Designing a minibinder against an Aureobasidium glutathione S-transferase

The target was a glutathione S-transferase from Aureobasidium, possibly just one domain of the protein. Its site was mostly helical, with a hydrophobic patch beside a more polar stretch of loop and helix. All structures here were computed, and every statement about binding rests on a prediction for the interface, not a measurement.

Target sequence: MTWKKRWWWKREVRAAAQLLGLEDLQKGEALLPSDPKVRAHSRLWSDHVNRSIVPGFYRYLQAQDEKAQIENAEELKEQISKLVDAADKSGPFFLGDKMTFVDVQMAPWVVRLRKVLQPYRGWPEPEAGSRWAKWVDAIEQDHAVRATTSTDELYLDSYERYAENRPNTSQVQRAINSGRGLP

Starting binder, 70 residues: MSEEERRRIIEEEWKKVKEILKKLEDAVKKASDDVKYIYNLLKKAKPDSPEGIVALQAILLILIYILEGR

The two are predicted to dock like this:
Amino acid sequence: MTWKKRWWWKREVRAAAQLLGLEDLQKGEALLPSDPKVRAHSRLWSDHVNRSIVPGFYRYLQAQDEKAQIENAEELKEQISKLVDAADKSGPFFLGDKMTFVDVQMAPWVVRLRKVLQPYRGWPEPEAGSRWAKWVDAIEQDHAVRATTSTDELYLDSYERYAENRPNTSQVQRAINSGRGLP
Amino acid sequence: MSEEERRRIIEEEWKKVKEILKKLEDAVKKASDDVKYIYNLLKKAKPDSPEGIVALQAILLILIYILEGR
């Protein structure tokens, strides 16, 4: 009960950030392409990030049962693969050589895949040479992304309560650290 | 993480957010009312937790690209 009072403004800020990201990016023409077909493509895949990838991130992070964790990891990988398959083949970003609408929306989640899902659930490094690896690297090198990314410790602390429904959260992390990969 | 270490990290990261917000001040004056509203919300935020900071940083990334990615 007491911790929910400390979090009331945080929940509203988080919801506002999600809403603002959709509305302002959709209204902020600087990041949306002018070509109607490319604009529709960008909005479709931004919607995929919000409706499939973000919920998949939380389902995987919050799953306490090992079978559920395996299933949710595979589902998240599939949803990310669909996004990557829709991206420009050369990249490194979604539409080509510059960050645009989908990249900006996906970037906070790329950061969280490494800083939250990897330590808590063993999310794998991108496969070397893959299109996904190229995209992740480009996002993580982006100066604005780096300027708006906190320390590993802050992300771990922020998301501990989402992971913590397991009595053995530290045991899961030790299993990952001991060389057990994703199932 | 100790409570003392958490407080120190929150203060350091919040200072970085405020520095970025200050750099955006002139661009915000020309922005839409929706963007001005969110900018002012961030300016008045007083995060007291790591989760609050990382949420504000995600909003700040969007603001940077809207205002300076033109």
């Amino acid at each position: 009960m007491t911790w929910k009072k400390r979090w009331w403004w945080k929940r509203e800020v988080r919801a506002a950030a999600q809403l603002l990201g959709l509305e302002d990016l959709q209204k902020g023409e600087a990041l949306l392409p002018s070509d109607p077909k490319v604009r529709a493509h960008s909005r479709l895949w931004s919607d995929h990030v919000n409706r499939s990838i973000v919920p998949g991130f939380y389902r995987y992070l919050q799953a306490q049962d090992e079978k559920a964790q395996i299933e949710n990891a595979e589902e998240l990988k599939e949803q990310i693969s669909k996004l990557v398959d829709a991206a420009d083949k050369s990249g490194p970003f979604f539409l080509g050589d510059k960050m645009t609408f989908v990249d900006v929306q996906m970037a906070p989640w790329v950061v969280r895949l490494r800083k939250v899902l990897q330590p808590y659930r063993g999310w794998p490094e991108p496969e070397a040479g893959s299109r996904w690896a190229k995209w992740v690297d480009a996002i993580e090198q982006d100066h604005a992304v780096r300027a708006t990314t906190s320390t590993d410790e802050l992300y771990l602390d922020s998301y501990e309560r989402y992971a913590e429904n397991r009595p053995n959260t530290s045991q899961v992390q030790r299993a990952i650290n001991s060389g057990r990969g994703l199932p | 993480m100790s409570e003392e270490e958490r407080r120190r990290i929150i203060e350091e990261e919040w200072k970085k957010v405020k520095e970025i917000l200050k750099k955006l001040e002139d661009a915000v004056k020309k922005a839409s009312d929706d963007v001005k509203y969110i900018y002012n919300l961030l300016k008045k935020a007083k995060p007291d937790s790591p989760e609050g900071i990382v949420a504000l940083q995600a909003i700040l990334l969007i603001l940077i690209y809207i205002l300076e990615g033109r």

The binder began as three helices, with the third making most of the contacts. That helix ran from target Leu154 and Ser158, past Ser150 and Thr148, to the patch around Val104, Pro108 and Ala144. Every replacement was made in the binder, on the best design so far.

The first step replaced Leu41 with Tyr and Val54 with Ile, and predicted affinity rose. Tyr41, in the second helix, reached target Trp3 where leucine had found no steady partner. Ile54 kept valine's contacts with target Arg112, Leu154 and Tyr155 and added Tyr159. Either larger side chain may have helped by burying more surface, and both were carried forward.

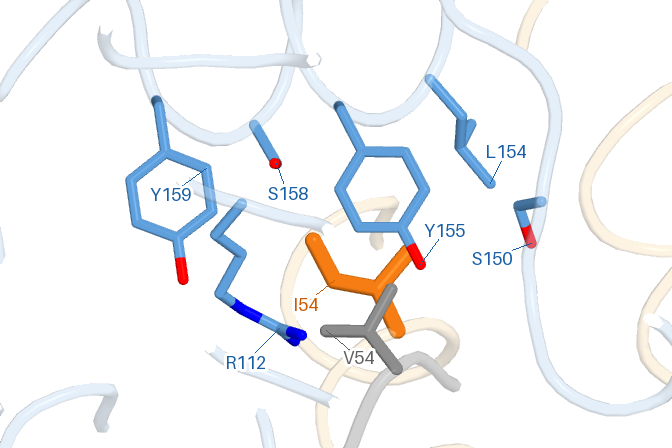
Val54 to Ile among target Arg112, Leu154, Tyr155 and Tyr159, with the old side chain gray, the new one orange and target residues blue. The close-ups each come from a single predicted structure, whose polar contacts are dashed; the text goes by what most predictions agree on, which may be fewer bonds.

Changing Asp48 to Tyr was predicted to weaken binding. This loop position only grazed the target, at Met1 before and Arg11 after, so its own contacts explained little. The binder shifted, and its Glu51 lost a salt bridge to target Arg6. Asp48 stayed.

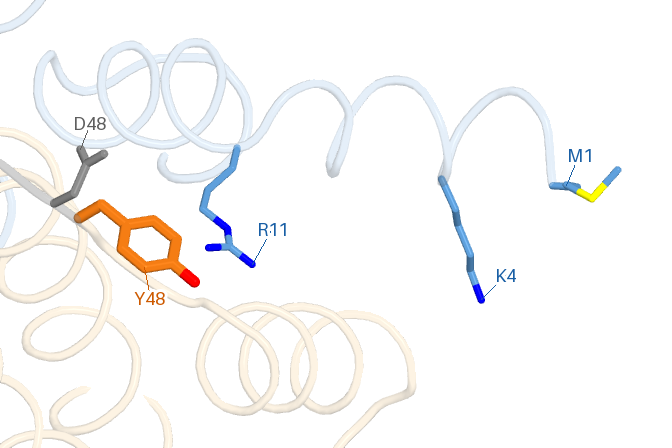
Asp48 to Tyr, with target Met1, Lys4 and Arg11.

With Glu13 to Leu and Gly52 to Phe, predicted affinity fell sharply, and the pair was dropped. Glu13, in the first helix, had hydrogen-bonded to target Ser150, which a leucine side chain cannot do, while Gly52 had brushed target Trp3. The new complex could not be placed reliably, leaving the cause open.

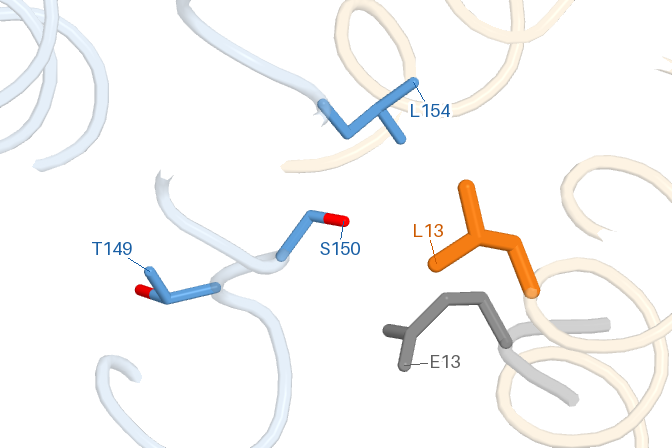
Glu13 to Leu, with target Thr149, Ser150 and Leu154.

Next came Glu13 to Asp and Leu60 to Asn, and the modelled interaction got much weaker. Asp13 still bonded to target Ser150 and Asn60 still lay against target Thr148, though the binder moved. A shorter acid or a polar group replacing hydrophobic packing could have been costly, but the contacts did not settle it. Neither was kept.

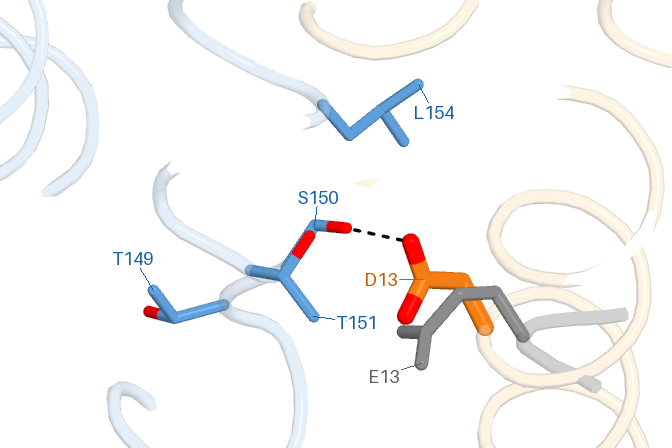
Glu13 to Asp, with target Thr149, Ser150, Thr151 and Leu154.

Replacing both Ile54 and Leu56 with Lys caused a large fall in predicted affinity. Lys54 lost target Leu154 and Tyr159, and Lys56 lost leucine's light contact with target Trp3 and Trp9. A positive charge among hydrophobic residues and near target Arg112 was probably unfavorable. Both were discarded.

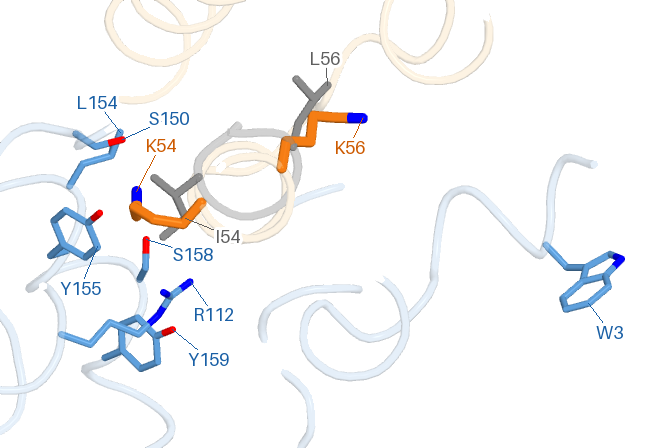
Ile54 to Lys and Leu56 to Lys, with target Trp3, Arg112, Leu154, Tyr155 and Tyr159.

Glu51 to Tyr with Gln57 to Ala weakened the modelled interaction and was set aside. Tyr51 gave up the salt bridge to target Arg6 but nestled against target Trp9, Val13, Tyr159 and Tyr162 and hydrogen-bonded to Tyr58. Ala57 lost glutamine's hydrogen bond to target Ser150. The added aromatic packing apparently did not cover the losses.

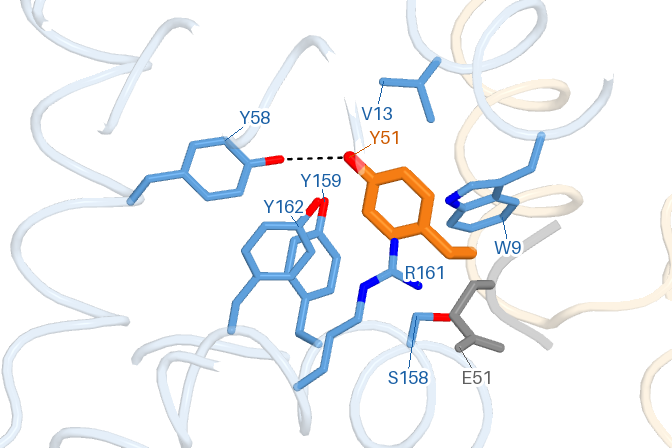
Glu51 to Tyr, with target Trp9, Val13, Tyr58, Tyr159 and Tyr162.

Gln57 to Ile, made alone, also lowered predicted affinity. Isoleucine rested on target Thr148, Thr149 and Ser150 but could not form the hydrogen bond, and the binder shifted. Together with the alanine, this suggested that the hydroxyl-rich stretch preferred a polar partner. Gln57 remained.

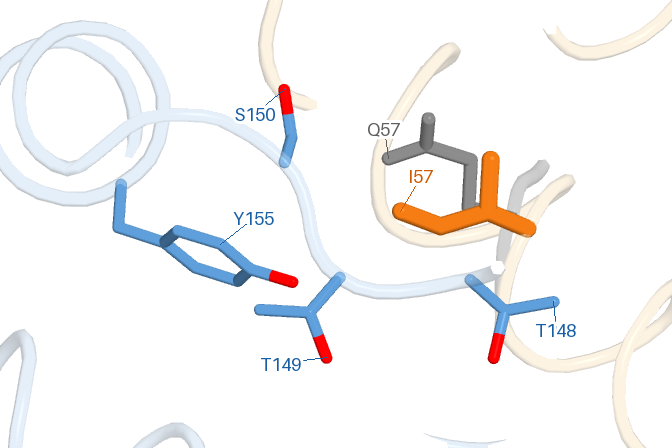
Gln57 to Ile, with target Thr148, Thr149, Ser150 and Tyr155.

Glu5 to Tyr and Glu13 to Arg were together predicted to weaken binding greatly, and were dropped. Position 5 had no steady contact either way. Arg13 exchanged target Ser150 for a hydrogen bond to the backbone of Thr149. That made position 13 the likelier cause, although it was never changed alone.

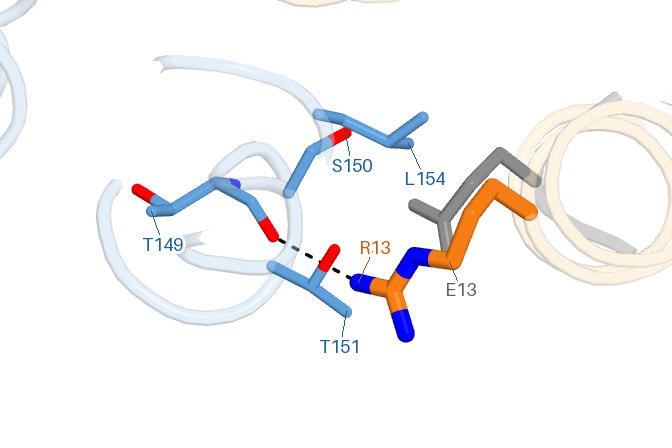
Glu13 to Arg, with target Thr149, Ser150, Thr151 and Leu154.

When Asp34 became Ile and Leu61 became Ile, predicted affinity fell steeply. In the second helix, Ile34 lost aspartate's contact with target Leu19. In the hydrophobic patch, Ile61 traded target Pro108 for Val104, and binder Gln57 lost its bond to target Ser150 as the pose changed. Branching close to the backbone may have fitted poorly here. Neither replacement was retained.

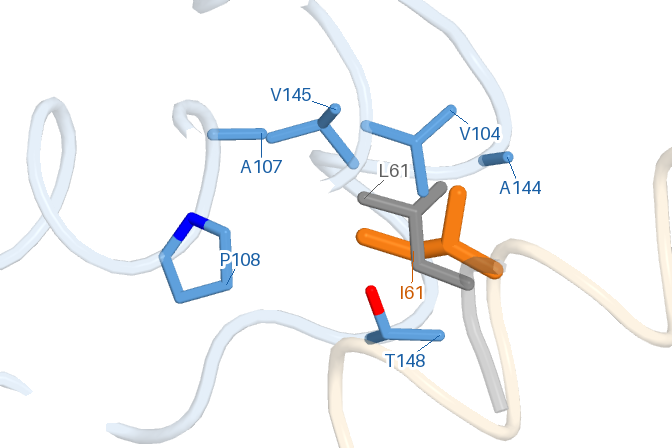
Leu61 to Ile, with target Val104, Pro108, Ala144, Val145 and Thr148.

Lys30 to Asn with Leu61 to Met left predicted affinity about the same. Position 30 only skimmed the target with either residue. The flexible methionine kept all of leucine's partners and added target Val104 and Ala107, while binder Ile54 lost contacts. The best design so far stood.

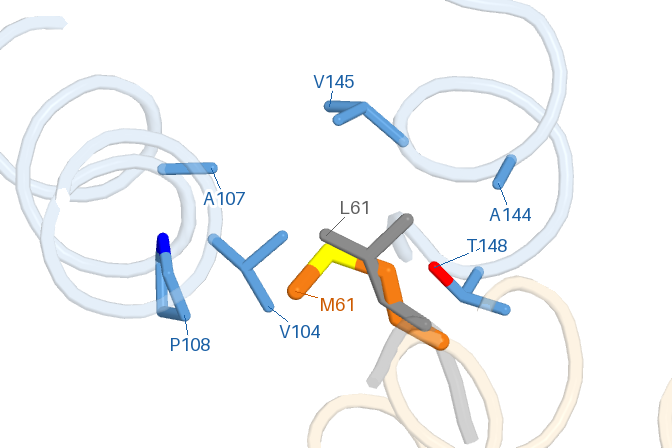
Leu61 to Met, with target Val104, Ala107, Pro108, Ala144, Val145 and Thr148.

The modelled interaction got weaker with Ile59 to Val and Leu67 to Phe. The shorter Val59 touched target Ala16 instead of Val13, and position 67 had no steady partner before or after. Reduced hydrophobic reach at 59 was a plausible reason. Both were left behind.

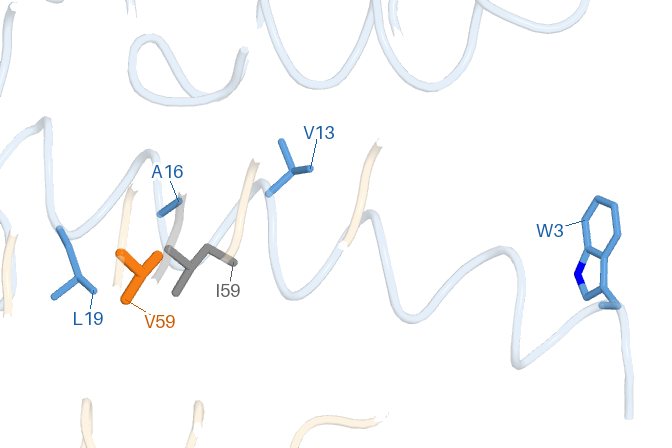
Ile59 to Val, with target Trp3, Val13, Ala16 and Leu19.

Arg6 to Asn and Lys30 to Leu lowered predicted affinity and were not kept. The binder's Arg6 had formed a salt bridge from the first helix to target Asp157, where asparagine offered only a hydrogen bond. Position 30 remained marginal, so the lost charge pairing seemed the likelier explanation.

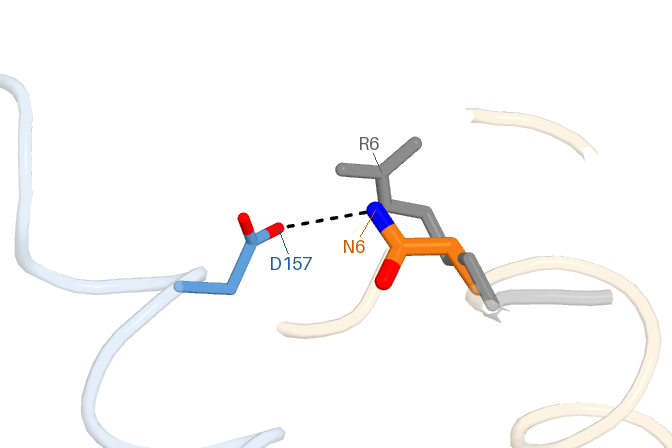
Binder Arg6 to Asn, with target Asp157.

Pro50 to Ser with Tyr65 to Phe was predicted to strengthen binding. At the start of the third helix, Ser50 kept proline's packing on target Leu154 and Ser158 and added a hydrogen bond to Asp157. Phe65 gave up target Ala144 and a hydrogen bond to Asp142, but stayed against Leu31, Met99 and Val104 and gained Thr100. The binder repositioned, and credit could not be divided. This became the best design so far.

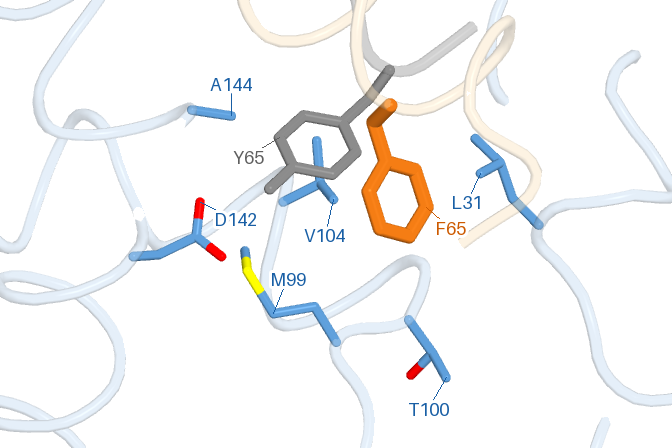
Tyr65 to Phe, with target Leu31, Met99, Thr100, Val104, Asp142 and Ala144.

Glu51 to Ala and Gly52 to His made no real difference to the modelled interaction. Glu51 had already lost its bridge to target Arg6, and alanine loosened its contact with target Ser158. His52 reached target Trp8. Small effects may have cancelled, and the pair was not adopted.

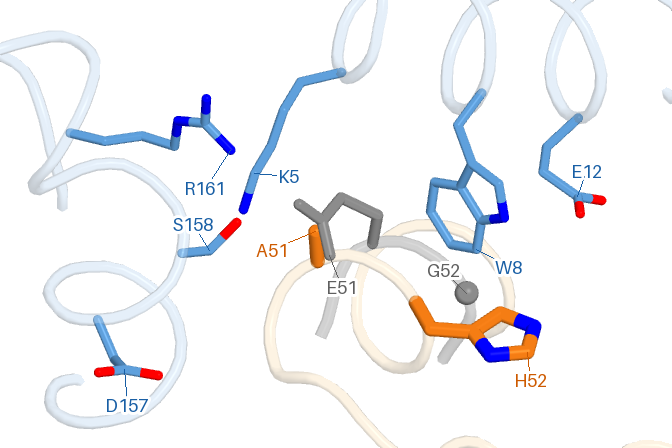
Glu51 to Ala and Gly52 to His, with target Trp8, Glu12, Ser158 and Arg161.

Returning Tyr41 to Leu and Ser50 to Pro made predicted affinity fall. Tyr41 no longer had a steady contact, whereas Leu41 touched target Glu12. Pro50 lost the hydrogen bond to target Asp157, which pointed to serine's value without proving it. Tyr41 and Ser50 stayed.

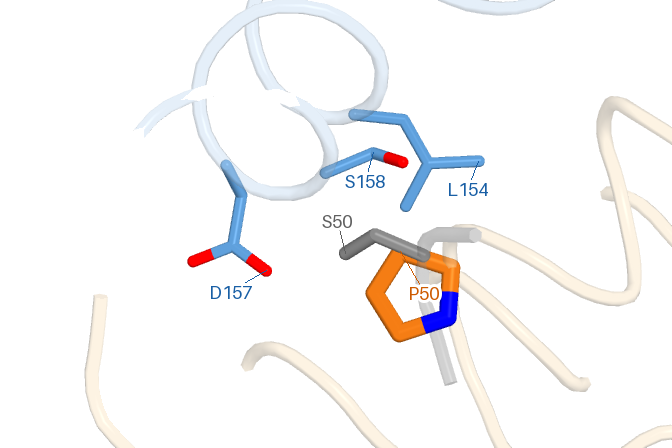
Ser50 to Pro, with target Leu154, Asp157 and Ser158.

With Ala58 changed to Asp, the modelled interaction got stronger. Aspartate, midway along the third helix, kept alanine's contact with target Pro108 and added a salt bridge to target Arg112. The binder shifted, and its Glu13 let go of target Ser150. Pairing the arginine at the edge of the hydrophobic patch probably drove the gain, and Asp58 was carried forward.

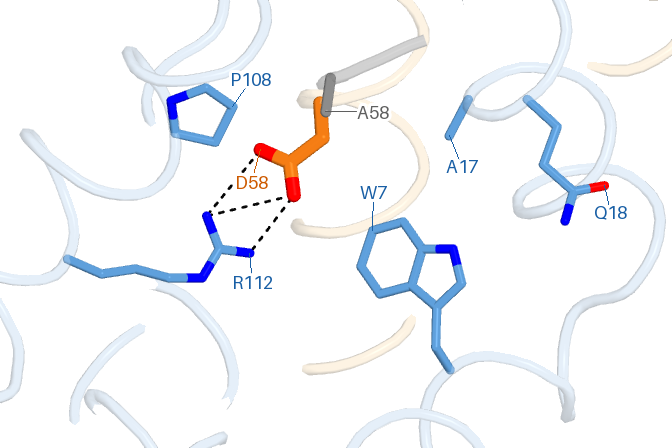
Ala58 to Asp, with target Pro108 and Arg112.

Gly52 to Gln left predicted affinity essentially unchanged. Glycine had grazed target Lys10 and glutamine merely grazed target Trp8, as one might expect at the rim of an interface. Gly52 was retained.

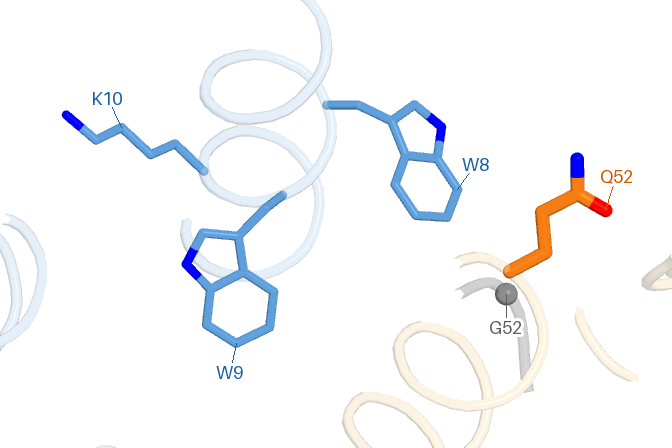
Gly52 to Gln, with target Trp8, Trp9 and Lys10.

The best design overall carried Tyr41, Ser50, Ile54, Asp58 and Phe65. Its interface was modelled with confidence, and its predicted binding was far stronger than that of the start.

Final binder: MSEEERRRIIEEEWKKVKEILKKLEDAVKKASDDVKYIYNYLKKAKPDSSEGIIALQDILLILIFILEGR

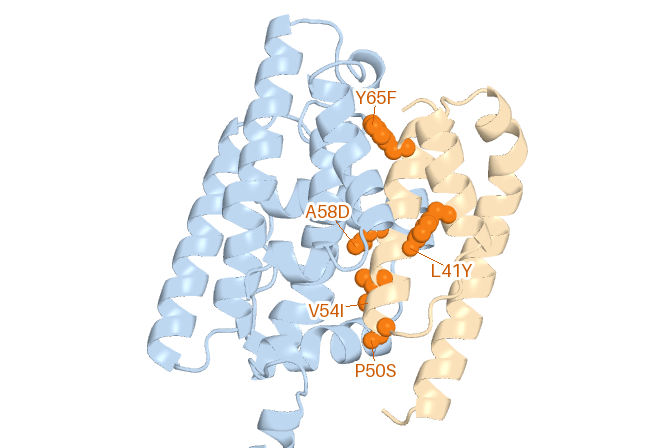
The final complex, with the target pale blue, the binder pale orange and the side chains that differ from the start as orange spheres.

The predictions favored a binder whose third helix laid hydrophobic side chains along the site: Ile54 on target Leu154 and Tyr155, Ile59 on target Val13 and Ala17, Leu60 on target Thr148, Leu61 (or Met) on target Pro108, Ala144 and Val145, and Phe65 on target Val104. Around these they favored matched polar partners, most clearly Asp58 for target Arg112 and Gln57 for target Ser150, and more tentatively binder Arg6 and Ser50 for target Asp157. Glu13 seemed worth keeping, though its role was unexplained, while position 52 tolerated some variation.

The predictions argued against a nonpolar residue at 57 and a tyrosine at 48. On the weaker evidence of paired replacements, they also disfavored lysine at 54 and 56, valine at 59, asparagine at 60 and isoleucine at 61.